# Substitutions in a nanobody against an archaeal HicA toxin

The target was an archaeal HicA family toxin from a type II toxin-antitoxin system.

Target sequence: MMKLPVISGKEMAKFLAGLGFMQIGQRGSHVIFLKEIAGRRCKPVVPLHSELAPGTLLSIIKQAGMTRKEFMELYYKR

Starting nanobody, numbered sequentially along the chain: ELQLVESGGGLVQAGGSLTVSCAASGFTFSTVVMGWSRQAPGKERELVAYISKGGSTYYEDTVKGRFTISRDNAKNTLYLQMNSLKPEDTAMYYCARFSSGYYYRTYWGQGTQVTVSG

Modelled complex:
Amino acid sequence: MMKLPVISGKEMAKFLAGLGFMQIGQRGSHVIFLKEIAGRRCKPVVPLHSELAPGTLLSIIKQAGMTRKEFMELYYKR
Amino acid sequence: ELQLVESGGGLVQAGGSLTVSCAASGFTFSTVVMGWSRQAPGKERELVAYISKGGSTYYEDTVKGRFTISRDNAKNTLYLQMNSLKPEDTAMYYCARFSSGYYYRTYWGQGTQVTVSG
């Protein structure tokens, strides 16, 4: 019964950067990332809100090419 | 202090060629991913190309086959050779030092203007 963390957009952005995602742009308060995974380009967009809604966080995770389970494992393990 | 200084922009006719350069200082150039973005008036900045520390390259589909990114680690310089230029390539071209690990933000230079007429 693992719960999604309550985190800011800035914290999520730092997390993605730590996984090798590169910031390739920004539109207003939204930061656009890129990482190529197995020949596929993943472009998560992160709103820099002080707190990400759970649905927004799940959307970012999916855009980053991860399952919820993979995200939870990476986020809480190190 | 970290600096990225672009140069080599100018006016060129459609079908022509131009090389822009980026002189880098204030960090260990050979250990980072470097790249180019561009921004046309009224449009969002878009990625053009990047090159890894090991020399692997990536190109946006709209420039693939026409543009070549390269780096000279001895001179701390990044290059973009642009061939078969089109009016749609008109933009401010920015050198980028991409972050990894600790910080998420990319460092950008001040840009060099490329204008393609015709």

All structures and outcomes described here were computed predictions, and none was measured in an experiment.

## 1. Y104->W

The substitution Y104->W, in the binder's CDR3 loop, was predicted to be beneficial. The tyrosine had rested against the target's helix residues A13 and K14 and its strand residue F33. Tryptophan kept those contacts and also reached target Q23, V31 and L48. Its larger ring system probably covered more of this mostly nonpolar patch between helix and sheet. The mutant became the current lead.

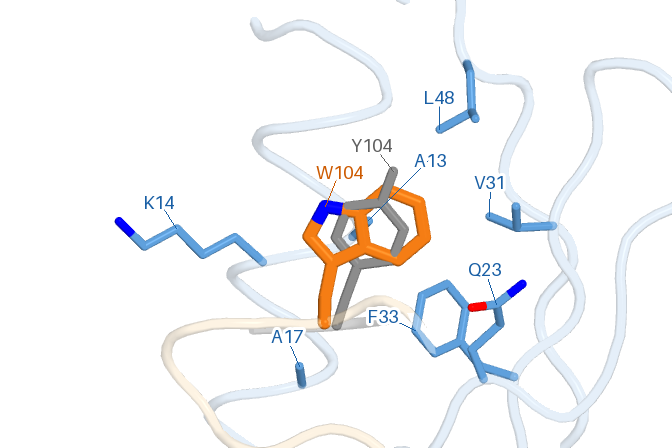
Y104->W beside target A13, K14, Q23, V31, F33 and L48, with the old side chain in gray, the new one in orange and target residues in blue. These views use one predicted model apiece and draw its polar contacts as dashes; only those that persist from model to model count as bonds in the text.

## 2. F98->A

With F98->A in CDR3, computed binding went down sharply. The phenylalanine had lain across target strand residues M22, Q23 and I24, whereas the alanine mutant could not be placed reliably on the target. A lone methyl group was presumably too small to cover that stretch. The current lead kept F98.

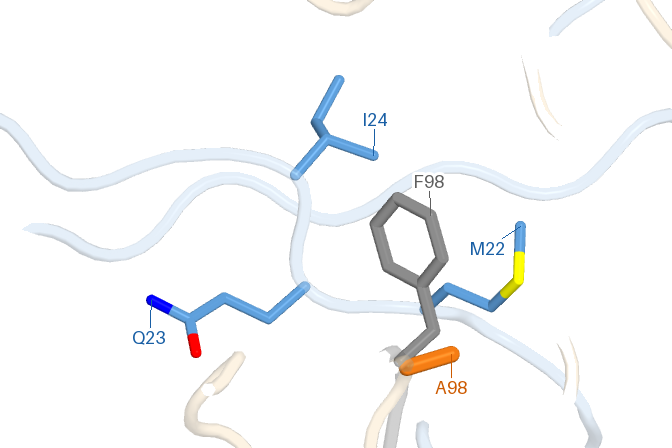
F98->A laid onto the earlier design's pose, near target M22, Q23 and I24.

## 3. R105->M

R105->M, also in CDR3, was expected to hurt considerably. The arginine had formed a hydrogen bond with target Q26. Methionine offered a long side chain without the charge or hydrogen-bond donors, but the mutant gave no dependable model of the complex, so the cause remained uncertain. It was set aside.

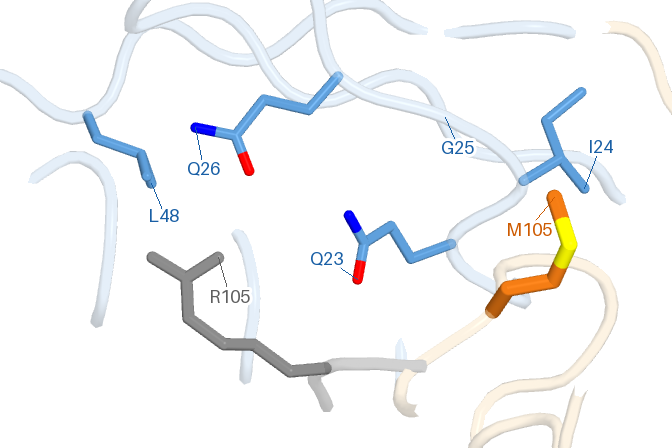
R105->M overlaid on the earlier design's pose, with target Q23 through Q26 and L48.

## 4. F98->M

Computed binding went up with F98->M in CDR3. Where phenylalanine had touched target M22, Q23 and I24, methionine touched only M22. Elsewhere, binder S99 gained a hydrogen bond to the backbone of target Q23, and binder Y58 settled against target L34. Binder K64 also came close to target R41, a pairing of positive charges that was unlikely to help.

The slim, flexible methionine may have let neighboring residues fit better, even though it touched less of the target itself. This mutant became the current lead, carrying M98 and W104.

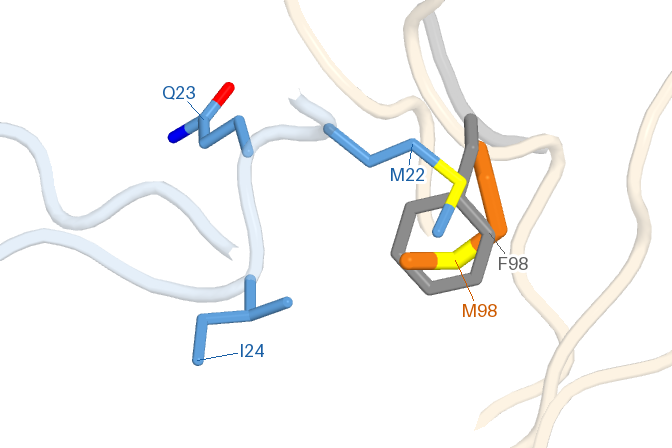
F98->M next to target M22, Q23 and I24.

## 5. M98->H

M98->H, at the same CDR3 position, was predicted to be deleterious. Histidine kept the contact with target M22 and added a hydrogen bond to the backbone of target Q23, a residue that binder W104 now touched too. However, binder S99 lost its own bond to that backbone. One hydrogen bond had in effect replaced another, and a polar ring was probably a poorer partner for the target's methionine. M98 stayed.

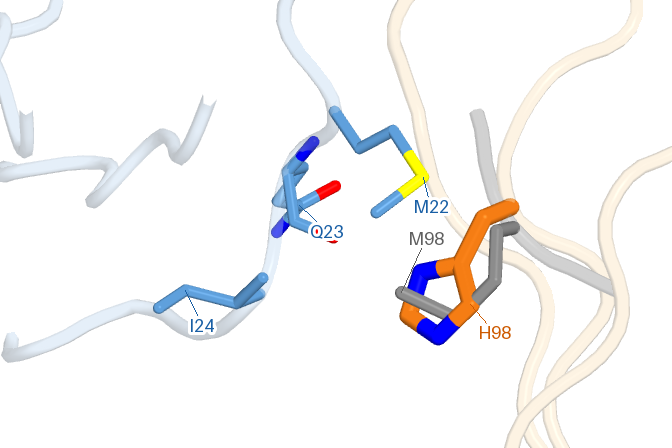
M98->H alongside target M22, Q23 and I24.

## 6. R105->S

The CDR3 substitution R105->S sent computed binding far down. Serine was probably too short to reach target Q26 as arginine had, though no trustworthy arrangement of the complex emerged to show this. Neither a long nonpolar side chain nor a small polar one had stood in for R105, which was retained.

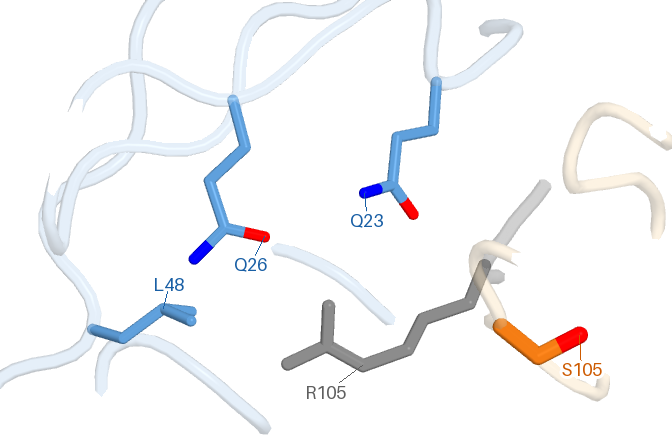
R105->S with target Q23, Q26 and L48.

## 7. Y50->W

In CDR2, Y50->W was expected to hurt. Both rings lay against target M22, but with tryptophan, contacts elsewhere fell away: binder E44, L47 and Y58 no longer nestled against target R27, I24 and L34, respectively. The bulkier ring may have nudged the binder out of its fit along the sheet while finding no new partner of its own. The current lead kept Y50.

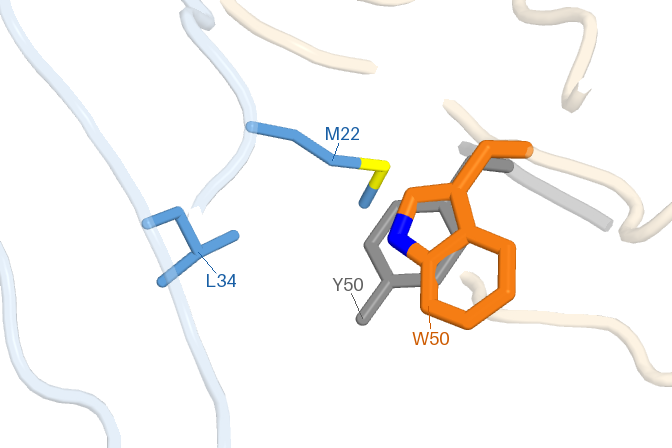
Y50->W near target M22 and L34.

## 8. T106->L

T106->L in CDR3 was predicted to be strongly deleterious. The threonine had sat against target Q23, hydrogen bonding to it through its own backbone and also bonding to that residue's backbone. The leucine mutant had no reliable placement on the target. Leucine's missing hydroxyl and extra bulk could each have disturbed this close polar pairing, and the substitution was dropped.

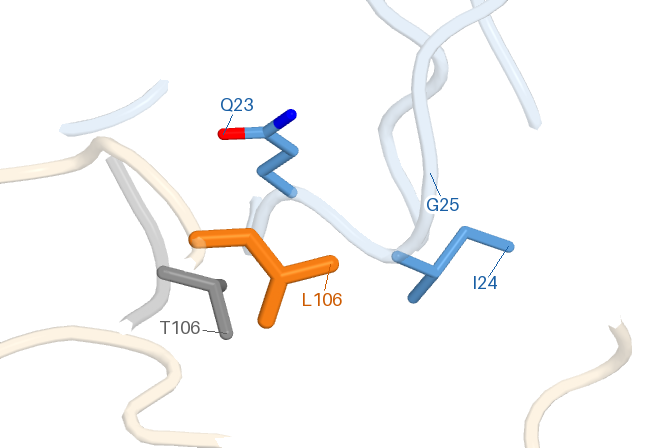
T106->L beside target Q23, I24 and G25.

## 9. S99->T and W104->Y

When S99->T and W104->Y were made together in CDR3, computed binding went down steeply. Binder T99 lost the serine's hydrogen bond to the backbone of target Q23 and only grazed target F21 and M22. Binder Y104 still met target A13, K14 and F33 but gave up V31 and L48. Binder G101 gained a backbone-to-backbone hydrogen bond with target G18, and binder K64 was no longer close to target R41, but these changes evidently did not compensate.

The first mutant suggested that returning to tyrosine contributed to the loss, although the share due to threonine could not be separated. Neither substitution was kept.

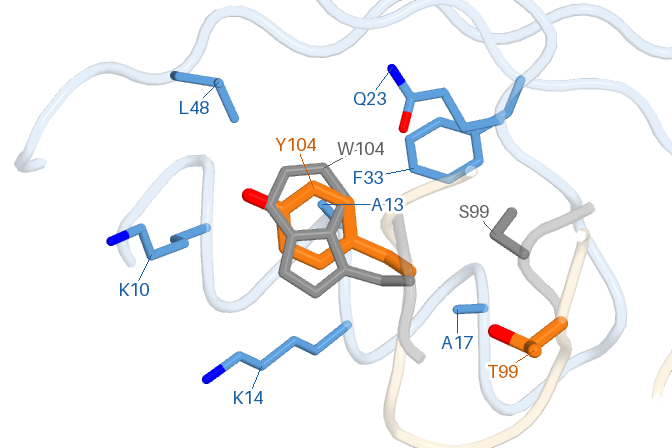
W104->Y and S99->T among target residues including A13, K14, Q23, F33 and L48.

## 10. G101->T

G101->T in CDR3 was expected to hurt badly. The glycine's backbone had formed a hydrogen bond with the backbone of A17 on the target helix. With threonine, the complex could not be modelled with confidence. A side chain branching so near the backbone may have distorted the loop, but no contacts were available to check that idea. The current lead was unchanged.

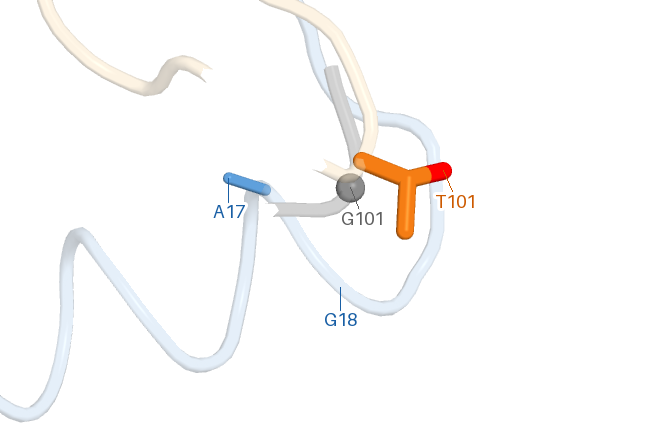
G101->T near target A17 and G18.

## 11. G101->E and Y103->D

The CDR3 pair G101->E and Y103->D was predicted to be strongly beneficial. Binder E101 lost the glycine's backbone bond and merely brushed target A17 and G18, while position 103 had no consistent target contact before or after. Binder S99 gained a contact with target M22. Binder R105 lost its hydrogen bond to target Q26 and lay near the similarly charged target K10.

These contacts did not explain so large a gain. The acidic side chains might have complemented the target's net positive charge or favored a different loop shape, and neither could be credited alone. Both were carried into the current lead, joining M98 and W104.

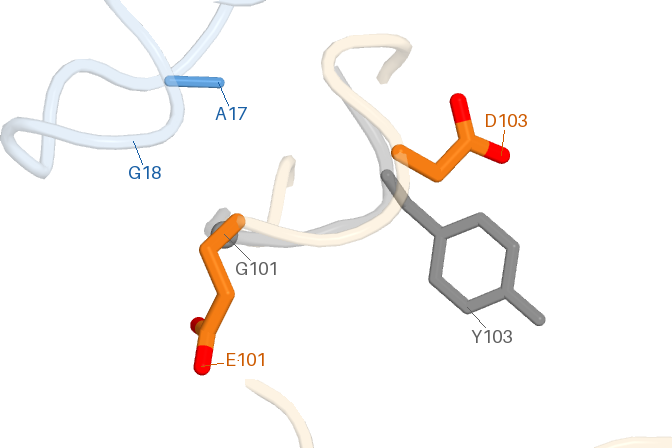
G101->E and Y103->D with target A17 and G18.

## 12. M98->L

Computed binding went down markedly with M98->L in CDR3. Leucine touched target M22 as methionine had, and the only contact lost was between binder framework residue W108 and target Q23. That seemed too little to account for the drop. Branched leucine may have fitted less easily than unbranched methionine, despite their similar size and nonpolar character. M98 was retained.

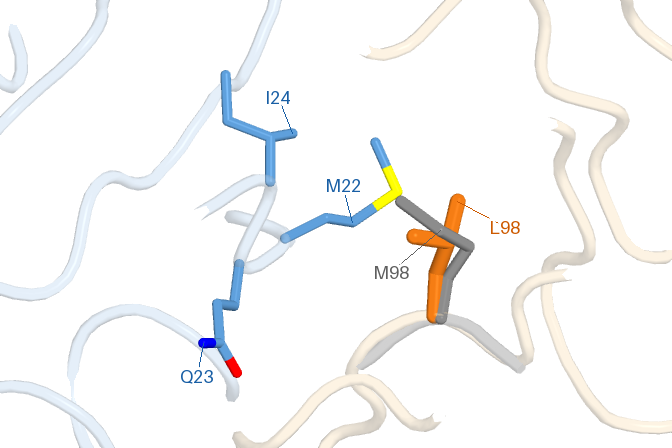
M98->L next to target M22, Q23 and I24.

## 13. T106->S

T106->S in CDR3 was predicted to be roughly neutral. Serine reproduced the threonine's hydrogen bonds and close contact with target Q23. Together with the leucine result, this suggested that a small hydroxyl-bearing side chain mattered here, while threonine's methyl group was dispensable. The current lead kept T106.

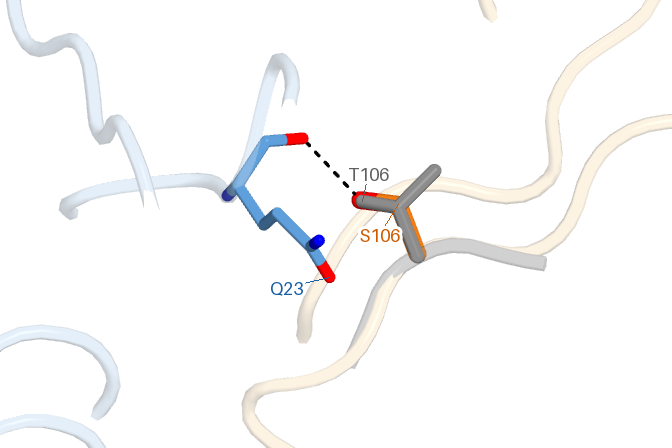
T106->S beside target Q23.

## 14. S99->N

The CDR3 substitution S99->N was expected to hurt. Like serine, asparagine touched target M22 and bonded to the backbone of target Q23. It also leaned against Q23 and added a hydrogen bond to the backbone of target F21, while binder W108 shifted its contact from target Q23 to G25.

Added contacts thus did not guarantee better predicted binding. Burying the larger amide, or displacing its neighbors, may have cost more than the new bond returned. S99 stayed.

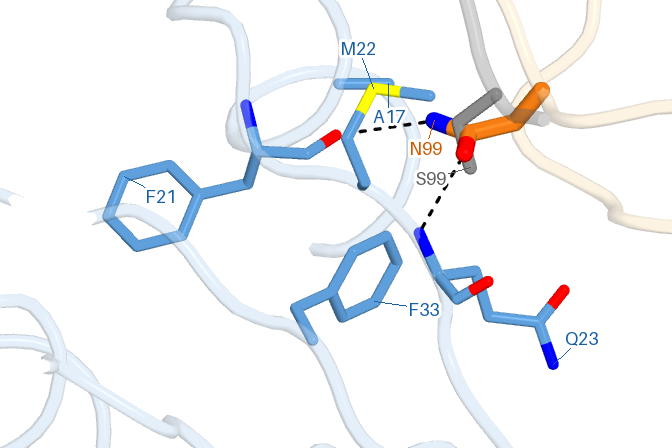
S99->N among target A17, F21, M22, Q23 and F33.

## 15. R105->Y

R105->Y in CDR3 was predicted to be highly deleterious. Tyrosine removed the positive charge near target K10 but made only glancing contact with target Q23 and Q26, and binder W108 lost its contact with target Q23.

The current lead already lacked the hydrogen bond to target Q26, so that bond could not be the whole reason why every replacement for arginine fared poorly. R105 may have supported the shape of the loop itself, and it was kept.

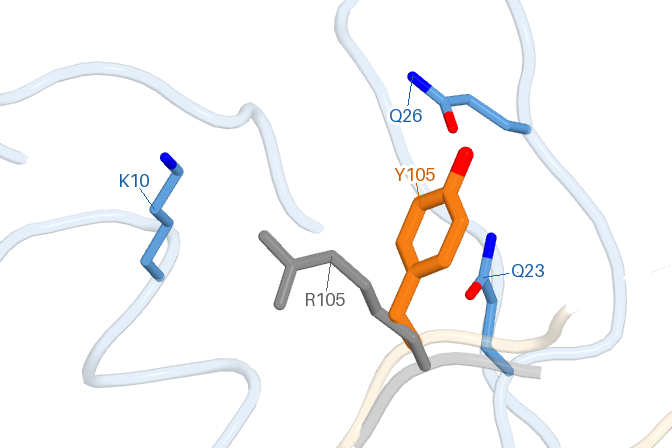
R105->Y near target K10, Q23 and Q26.

## 16. S100->W

With S100->W in CDR3, computed binding went down a long way. The serine had only skimmed target A17, and tryptophan found no lasting partner on the target. Next door, binder S99 lost its hydrogen bond to the backbone of target Q23. The large ring probably disturbed the loop while adding nothing to the interface, and the mutant was discarded.

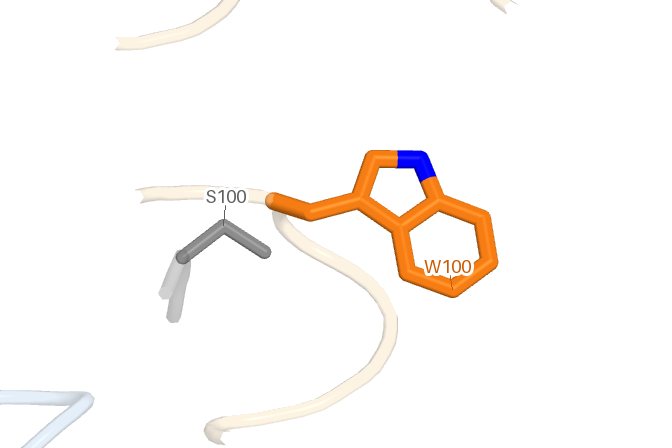
S100->W, with no target residue close enough to be drawn.

## 17. K53->S and M98->L

Combining K53->S in CDR2 with M98->L in CDR3 was expected to hurt greatly. Neither lysine nor serine at binder position 53 contacted the target consistently, and L98 kept the contact with target M22. Binder V33 lost touch with target M22, while binder W104 picked up target Q23.

Since M98->L alone had been strongly deleterious in prediction, it was the likely cause, leaving the effect of K53->S unknown. Neither was carried forward.

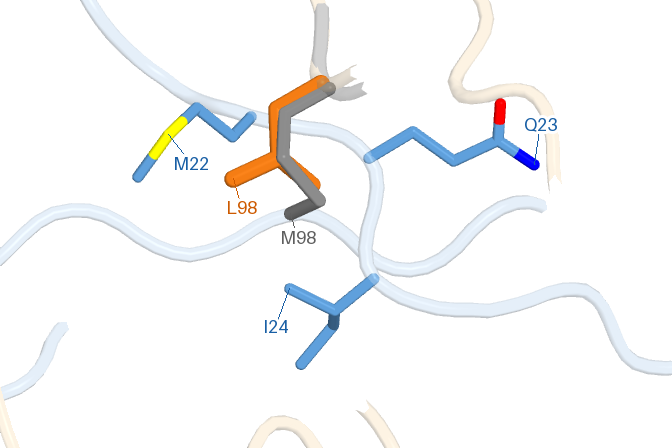
M98->L in the double mutant, beside target M22, Q23 and I24.

## The final design

The best design was mutant 11, carrying F98->M, G101->E, Y103->D and Y104->W. Its computed binding was far above that of the starting nanobody, and its interface was predicted with confidence.

Final sequence: ELQLVESGGGLVQAGGSLTVSCAASGFTFSTVVMGWSRQAPGKERELVAYISKGGSTYYEDTVKGRFTISRDNAKNTLYLQMNSLKPEDTAMYYCARMSSEYDWRTYWGQGTQVTVSG

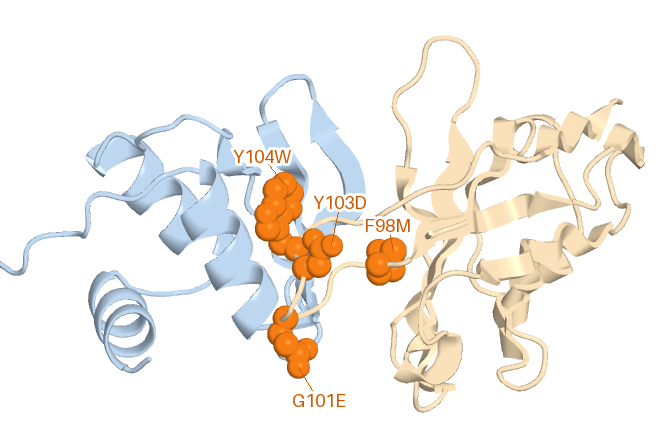
The whole final complex, with the target in pale blue, the binder in pale orange and the side chains that differ from the start as orange spheres.

## What the predictions favored against this target

The modelled interface centered on the target strand running from M22 to I24. Binder V33, Y50, M98 and S99 gathered around target M22, binder S99 and T106 hydrogen bonded to target Q23, and binder L47 and W108 covered target I24. Binder Y58 lay against target L34, E36 and R41, while binder E44 and E60 formed salt bridges with target R27 and R41, respectively, though these last binder positions were never varied.

On the binder, the predictions favored a large aromatic at 104, where tryptophan spanned the patch between the target's helix and sheet. They favored flexible methionine at 98, serine at 99, a small hydroxyl-bearing residue at 106, and arginine at 105 despite its nearness to target K10. The acidic residues E101 and D103 were favored as a pair, even with little direct contact.

The predictions argued against alanine, leucine or the rings tried at 98, extra bulk at 50, 99, 100 or 106, threonine at 101, and replacing R105. Added size was expected to help where it reached more of the target's nonpolar surface, and new hydrogen bonds were not favored where they displaced existing contacts with target Q23.